# A nanobody against a Nitrosopumilus output domain-containing protein

The surface covered by this nanobody is an almost entirely helical face of a Nitrosopumilus output domain-containing protein from Thermoprotei. Aromatic and aliphatic side chains lie there alongside polar and charged ones.

Target sequence: MSRSASLVKRKLEVIYEKFINLQGADFERVLQFHMSLRNIKNVKEVFVKEPLKFKEAFIDIFGEAAWYIMLDVLKNICRKAGIEEKMLEELFGLNRNEKEGDILQNI

Starting nanobody sequence: QVQLQESGGGLVQAGGSLRLSCAASGSISSINFMGWYRQAPGKQRELLASIPRFGNTEYADSVKDRFTISRDNAKNTVYLQINSLKPEDTAVYYCNSLVFALHRGLRTYWGQGTQVTVSS

Folding the sequences together gives this model.
């Protein structure tokens, strides 16, 4: 079973657009300001093309707890759009909330 | 809901200092990230300093050696100490908060701003 890279990119574009529509342009502007300090000129482009790089930068700016809250929002977007949530776990290399050691340390 | 109120601005001579304050109220326990921005007339709003709940404080290169961000959790207040002020530091200074809440997502809040005017 193969997945087209362009299909995955289109799904990530949809997810990103819906995320910004929910959070507002002010959030995207703040996010872009901080990403620019890390030489990321286009936040949407990094999210779509380099999701692990986006995750790393996001955690560096806001912390790991904030990332899991963002992930919760992204998963909800996937559910509403009929996009498989497991794609997010694959692309972002996520530690699941069920990993006891990591969870206990962050609570 | 989070409300942000900046204070501490004013008129100051070049070379002087000010301490800006940002008092947060409302659902304060959900505040994870605070930052200071400024906007000079005809310019875009620019980041000056940030203080996350986790991770490191950050500064724009243009102010790194003159500005210091700090917070007092007991007062729910974030400060920006601005030293060695120059006329080009004249701007409205804004406090910003990103609030991350489980099941409620992310929310962005801005204060009304406080004017800093540096006379030459």
């Amino acid at each position: 079973m193969s997945r087209s890279a362009s299909l995955v990119k289109r799904k990530l574009e949809v997810i990103y657009e819906k995320f910004i529509n929910l959070q507002g342009a002010d959030f995207e502007r703040v996010l872009q300001f901080h990403m620019s300090l890390r030489n990321i000129k286009n936040v949407k482009e990094v999210f779509v093309k380099e999701p692990l790089k986006f995750k790393e930068a996001f955690i560096d700016i806001f912390g790991e707890a904030a990332w899991y809250i963002m992930l919760d929002v992204l998963k909800n977007i996937c559910r509403k759009a009929g996009i498989e949530e497991k794609m997010l776990e694959e692309l972002f290399g996520l530690n699941r909330n069920e990993k006891e050691g990591d969870i206990l340390q962050n609570i | 809901q989070v409300q942000l109120q900046e204070s501490g601005g004013g008129l100051v001579q070049a070379g002087g200092s000010l301490r800006l304050s940002c008092a947060a109220s409302g659902s304060i326990s959900s505040i994870n990230f605070m930052g200071w921005y400024r906007q000079a007339p005809g310019k875009q709003r620019e980041l000056l300093a940030s203080i996350p709940r986790f991770g490191n404080t950050e500064y724009a290169d243009s102010v790194k050696d003159r500005f210091t961000i700090s917070r007092d959790n007991a007062k729910n207040t974030v400060y920006l100490q601005i030293n060695s002020l120059k006329p080009e530091d004249t701007a409205v200074y804004y406090c910003n908060s990103l609030v991350f809440a489980l099941h409620r997502g992310l929310r962005t809040y801005w204060g009304q701003g406080t004017q800093v005017t540096v006379s030459s």

All structures and effects on binding described here are computed predictions, not measurements. Residues are numbered sequentially along each chain, without an antibody numbering scheme.

The 120-residue binder meets the target through its three variable loops, CDR1 to CDR3, and part of its framework. Each mutant is made from the best design so far, called the baseline, and compared with it.

## 1. L98K

Binder L98, in CDR3, rests against target F27 and F62 and is changed to lysine. The mutant's predicted binding is far worse than that of the baseline, which stays in place.

No reliable bound arrangement emerges. The likely cause is the cost of removing a charged amine from water and placing it between aromatic rings.

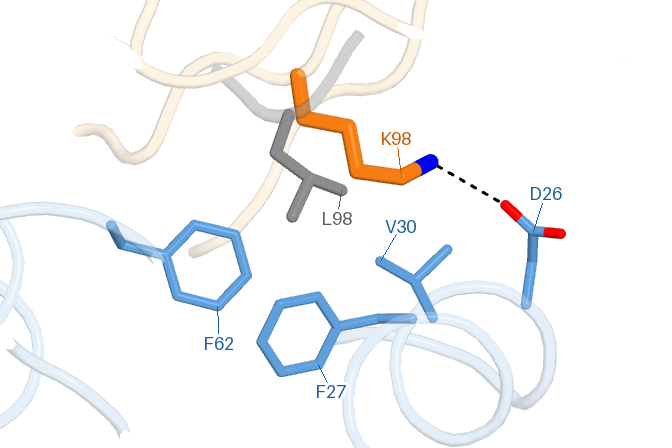
L98K is shown with the old side chain in gray, the new one in orange, and target D26, F27, V30 and F62 in blue. In every panel, a dashed line is a polar contact in that particular model; only those that persist from model to model count as bonds in the text.

## 2. E58D and R107S

Binder E58, in CDR2, touches target L37 and forms a salt bridge with target R38, while binder R107, in CDR3, only grazes target Q23. According to the structural model, the two changes leave binding about the same, and neither is kept.

D58 preserves both contacts and adds a hydrogen bond to target H34, as does binder S50. S107 makes no lasting contact. The length of the acid seems to matter little, and the added hydrogen bonds bring no evident net gain.

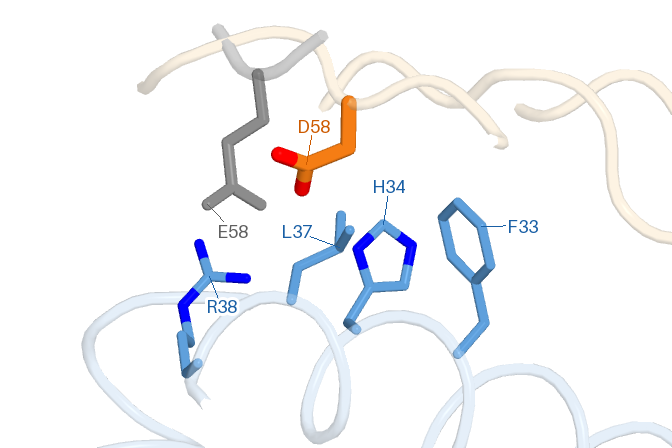
E58D is shown with target F33, H34, L37 and R38.

## 3. T108D

Binder T108, in CDR3, lies against target D26 and becomes aspartate. The mutant is predicted to perform far worse than the baseline and is discarded.

The model cannot place it on the target with confidence. Repulsion between the new carboxylate and that of target D26 is a plausible explanation.

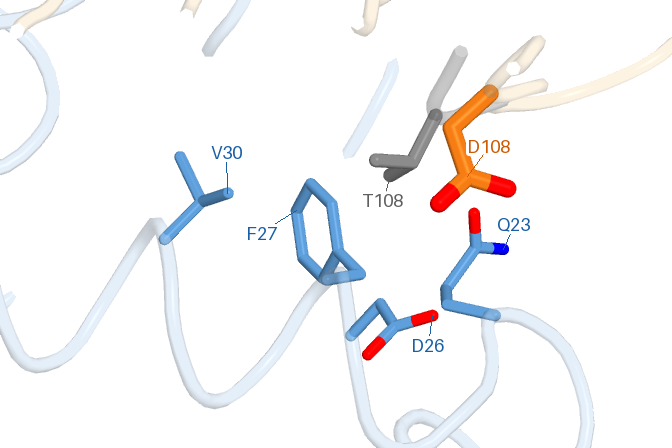
T108D is shown with target Q23, D26, F27 and V30.

## 4. F33L and R107K

Binder F33, in CDR1, contacts target H34, I61 and F62, and binder R107 brushes target Q23. The model says that leucine and lysine here leave the interface about as strong as before, so the baseline stands.

L33 holds on to target H34 and F62 but loses I61, and K107 is as peripheral as the arginine. A smaller hydrophobic side chain apparently does most of the ring's work.

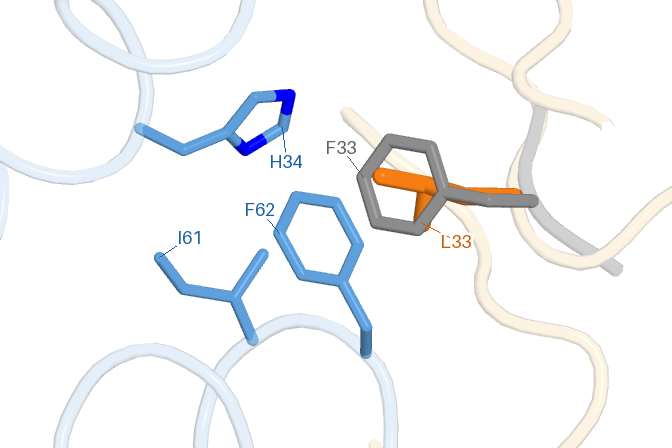
Binder F33L is shown with target H34, I61 and F62.

## 5. P52T, Y59F and L106F

In the binder's CDR2, P52 lightly touches target I61, and Y59 has no stable target contact. Binder L106, in CDR3, sits against target F19, Q23, F27 and M70, with a backbone hydrogen bond to Q23. Predicted binding is judged better, and all three changes enter the baseline.

F106 keeps the hydrogen bond and the packing with target F19, F27 and M70, and also reaches target F58, A66 and I69. Neither T52 nor F59 engages the target steadily. The larger ring probably fills this hydrophobic pocket more completely, although this mutant alone cannot apportion the credit.

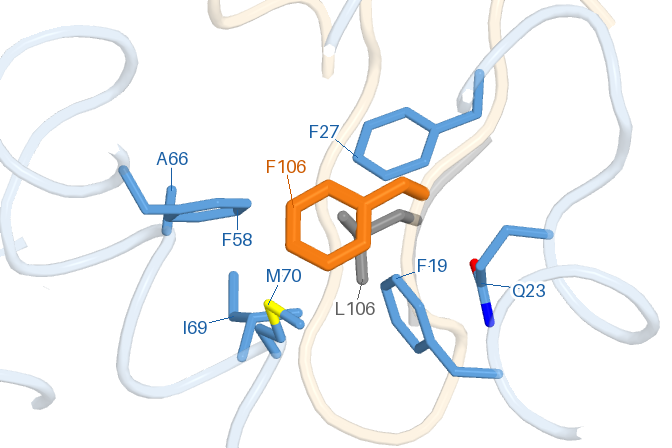
L106F is shown with target F19, Q23, F27, F58, A66, I69 and M70.

## 6. F33T

Threonine replaces binder F33, the ring that meets target H34, I61 and F62. In the structural model, this decreases binding, and phenylalanine is retained.

T33 makes only glancing contact with target F62. Binder N32 gains a hydrogen bond to that residue's backbone, while binder Y37 loses one to target H34. Since leucine is tolerated, threonine is probably too small or too polar to cover this patch.

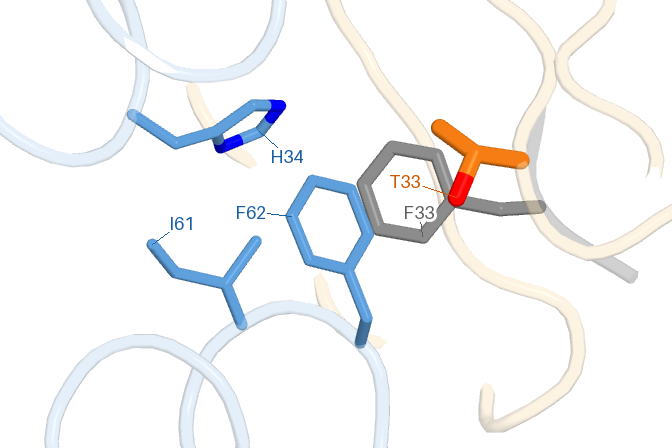
Binder F33T is shown with target H34, I61 and F62.

## 7. L98R, G105P and T108V

All three changes fall in CDR3. Binder L98 contacts target F27 and F62, binder G105 skims target Q23, I69 and V73, and binder T108 meets target D26 and F27. The mutant is expected to perform far worse than the baseline and is set aside.

No dependable complex is predicted. Arginine may carry the same burial penalty as lysine at position 98, but proline's constraint on the backbone or the loss of the threonine hydroxyl could also contribute.

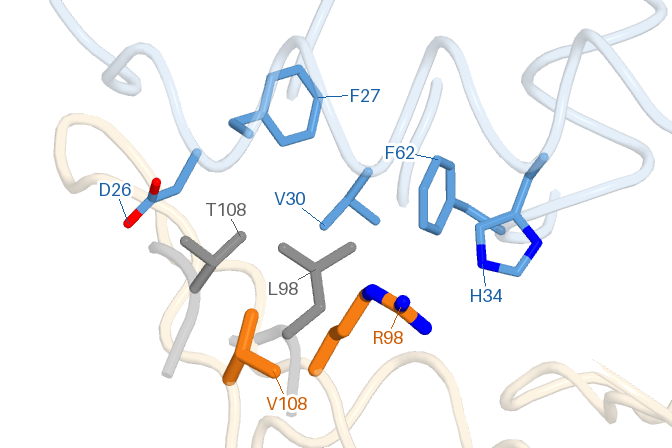
L98R and T108V are shown with target D26, F27, V30, H34 and F62.

## 8. L98W and R107D

Binder L98, against target F27 and F62, becomes tryptophan, and binder R107, at the fringe of target L22 and Q23, becomes aspartate. The model says the pair greatly weakens the interface, and neither change is carried forward.

W98 keeps both aromatic partners and adds target V30, while D107 has no steady partner. However, binder F33 loses target I61, and binder T108 loses target D26. The bulky indole may displace its neighbours, though the charge reversal at 107 could share the blame.

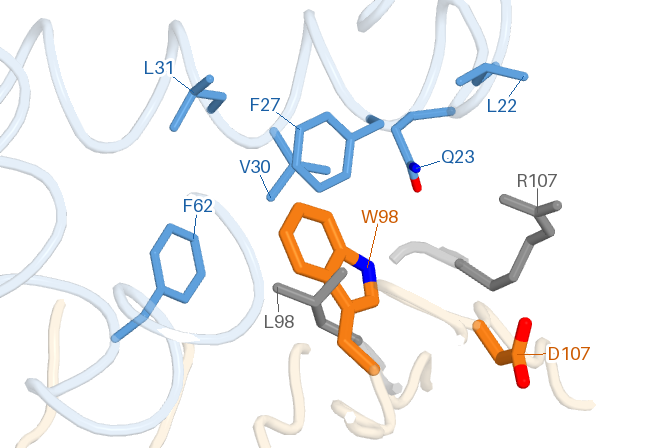
L98W and R107D are shown with target L22, Q23, F27, V30, L31 and F62.

## 9. L98M and F106R

Methionine replaces binder L98 beside target F27 and F62. Arginine replaces binder F106 in the pocket formed by target F19, F27, F58, A66, I69 and M70. Computed binding is far worse, and the baseline is unchanged.

M98 retains the leucine's contacts and adds target V30, but R106 merely grazes target Q23. Binder H103 also loses its hydrogen bonds to target D72. The vacated pocket is the likelier cause, although the methionine is not tested separately.

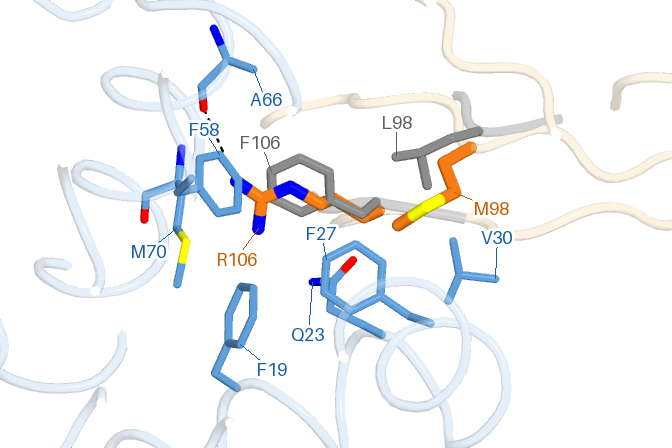
F106R and L98M are shown with target F19, Q23, F27, V30, F58, A66 and M70.

## 10. F106L

Binder F106, in the same pocket, returns to leucine while T52 and F59 remain. According to the structural model, the reversal decreases binding, so F106 stays.

L106 touches target Q23, F27, I69, M70 and V73 but misses F19, F58 and A66. This single change shows that phenylalanine itself contributes to the predicted binding, probably by reaching parts of the pocket that leucine cannot cover at once.

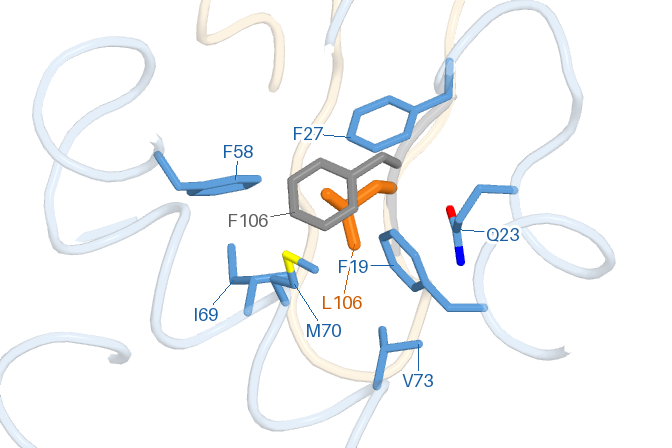
F106L is shown with target F19, Q23, F27, F58, I69, M70 and V73.

## 11. F33N and T108F

Binder F33 covers target H34, I61 and F62, and binder T108 adjoins target D26 and F27. With asparagine and phenylalanine in their places, the mutant is predicted to perform far worse than the baseline and is dropped.

N33 scarcely reaches target I61 and F62. F108 adds target V30 to its contacts, but binder Y37 loses target F33 and H34. A small polar residue at binder position 33 again seems unsuitable, and the new bulk at 108 may compound the loss.

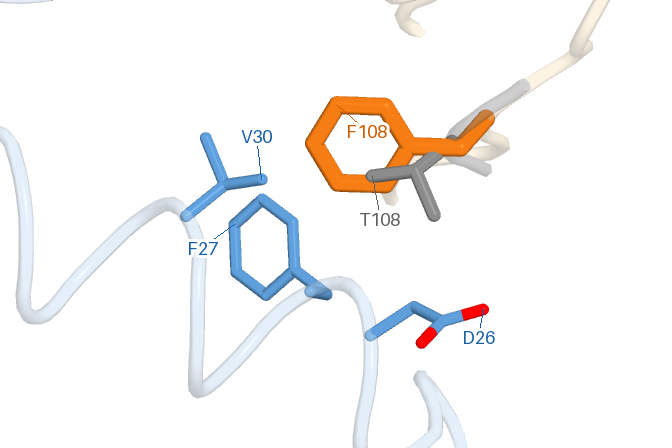
T108F is shown with target D26, F27 and V30.

## 12. G105I

Binder G105, in slight contact with target Q23, I69 and V73, becomes isoleucine. The model says this weakens the interface, and glycine remains.

I105 only brushes target L22 and Q23. Nearby, binder L102 loses its packing against target D72, and binder H103 loses its hydrogen bonds to the same residue. Glycine probably permits a loop shape that a branched side chain disturbs.

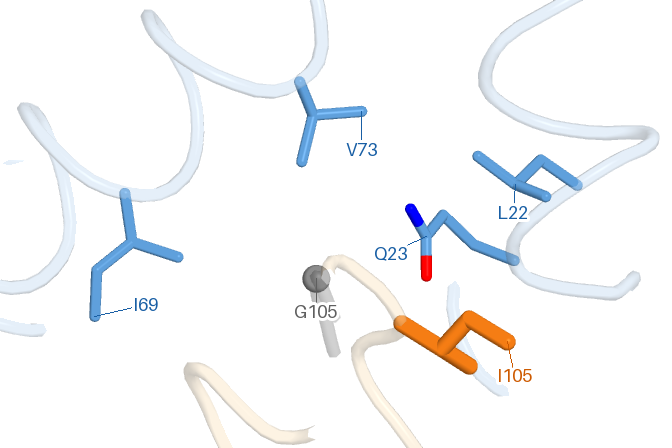
G105I is shown with target L22, Q23, I69 and V73.

## 13. E58I

Isoleucine replaces binder E58, which lies on target L37 and pairs with target R38. The mutant's modelled binding is better, and it becomes the baseline.

I58 gives up both contacts and settles against target I61. Binder L47 gains target F33, and binder F54 gains target N106. An exposed salt bridge often yields little because water solvates both partners well, so nonpolar packing may be worth more here than either acid.

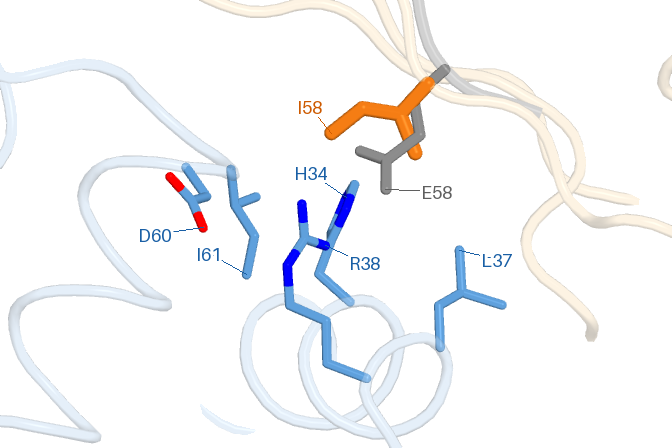
E58I is shown with target H34, L37, R38, D60 and I61.

## 14. F33T, L102R and T108S

Binder F33 contacts target H34, I61 and F62. In CDR3, binder L102 lies against target I69, D72 and L104, and binder T108 against target D26. The structural model indicates that the three changes decrease binding, and none is kept.

The nanobody shifts on the target. T33 retains only faint contacts, R102 trades its packing for a hydrogen bond to the backbone of target I107, and S108 hydrogen-bonds to target D26. The new polar bonds apparently fail to repay the lost packing, consistent with the effect of F33T alone.

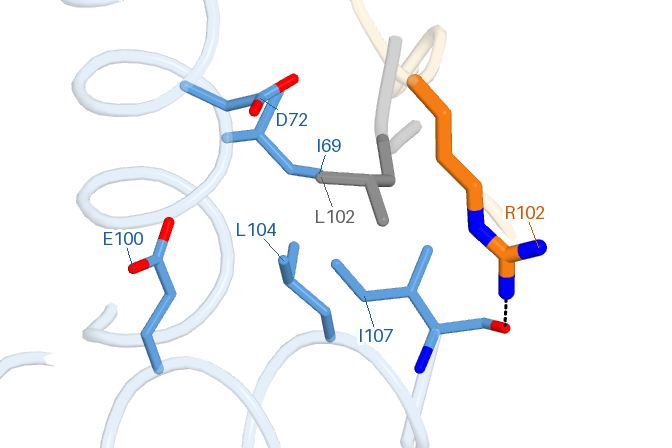
L102R is shown with target I69, D72, E100, L104 and I107.

## 15. R53T and G105S

Binder R53, in CDR2, leans on target I107 and hydrogen-bonds to its backbone, while binder G105 skims target Q23, I69 and V73. The mutant is expected to perform far worse, and the baseline holds.

The model finds no convincing placement, leaving no new contacts to explain the result. Loss of the arginine's hold, reduced backbone freedom at 105, or both could be responsible.

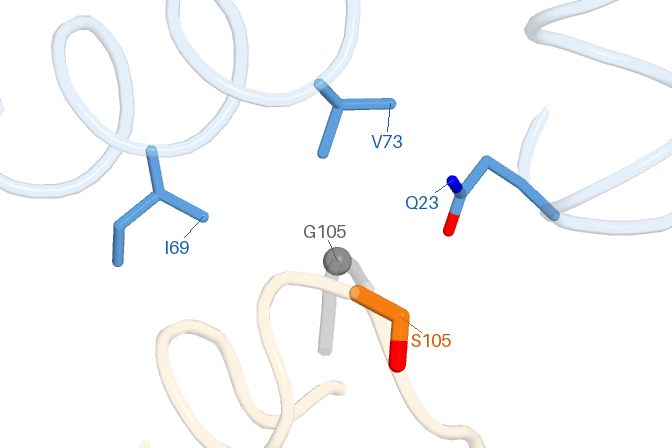
G105S is shown with target Q23, I69 and V73.

## 16. F54M and I58L

In CDR2, binder F54 touches target N106, and binder I58 touches target I61. The model says methionine and leucine at these positions strengthen the interface, and both are kept.

M54 has no persistent target contact, whereas L58 spans target H34, L37 and I61. Binder S50 gains packing and a hydrogen bond with target H34, as binder Y37 loses its bond there, and binder L98 gains target V30. Leucine's branching may fit this patch better, but its effect is not separated from that of F54M.

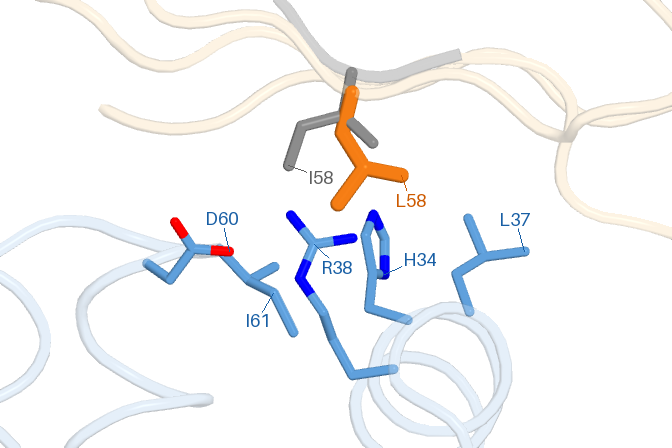
I58L is shown with target H34, L37, R38, D60 and I61.

## The resulting design

Mutant 16 is the best design overall, differing from the start by P52T, F54M, E58L, Y59F and L106F. Its predicted binding is far better than the starting nanobody's, and its interface is modelled with confidence.

Final sequence: QVQLQESGGGLVQAGGSLRLSCAASGSISSINFMGWYRQAPGKQRELLASITRMGNTLFADSVKDRFTISRDNAKNTVYLQINSLKPEDTAVYYCNSLVFALHRGFRTYWGQGTQVTVSS

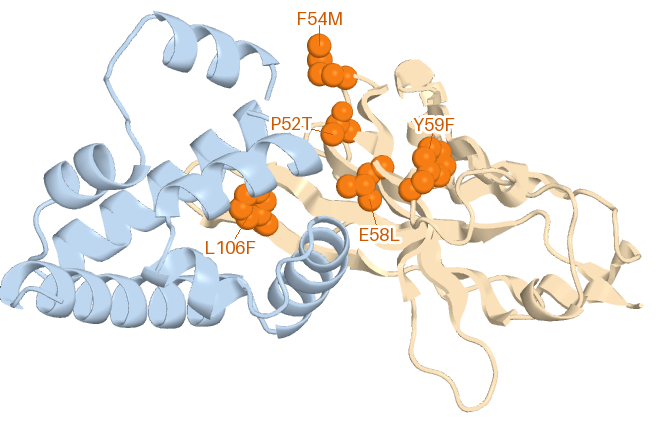
The whole final complex is shown with the target in pale blue, the binder in pale orange, and side chains that differ from the start as orange spheres.

## What this target wants from a binder

The predictions favor hydrophobic side chains of suitable shape at four binder positions. Phenylalanine at 106 fills the pocket around target F19, F27 and M70 better than leucine. Leucine at 98 suits target F27 and F62: every mutant replacing it fares far worse, though only lysine is tested alone. Position 33 favors phenylalanine, and apparently accepts leucine, against target H34 and F62. Position 58 favors an aliphatic side chain near target I61, even at the cost of a salt bridge.

Around this core, the favored design keeps binder L102 against the target and hydrogen bonds from CDR3 to target Q23 and D72. Binder G105 probably supports that loop shape. Keeping binder T108 and R53 also looks prudent, although the evidence comes mostly from combined changes.

The predictions argue against charge in the hydrophobic sites at binder positions 98 and 106, small polar residues at 33, a bulky residue at 105, and an acid at 108 beside target D26.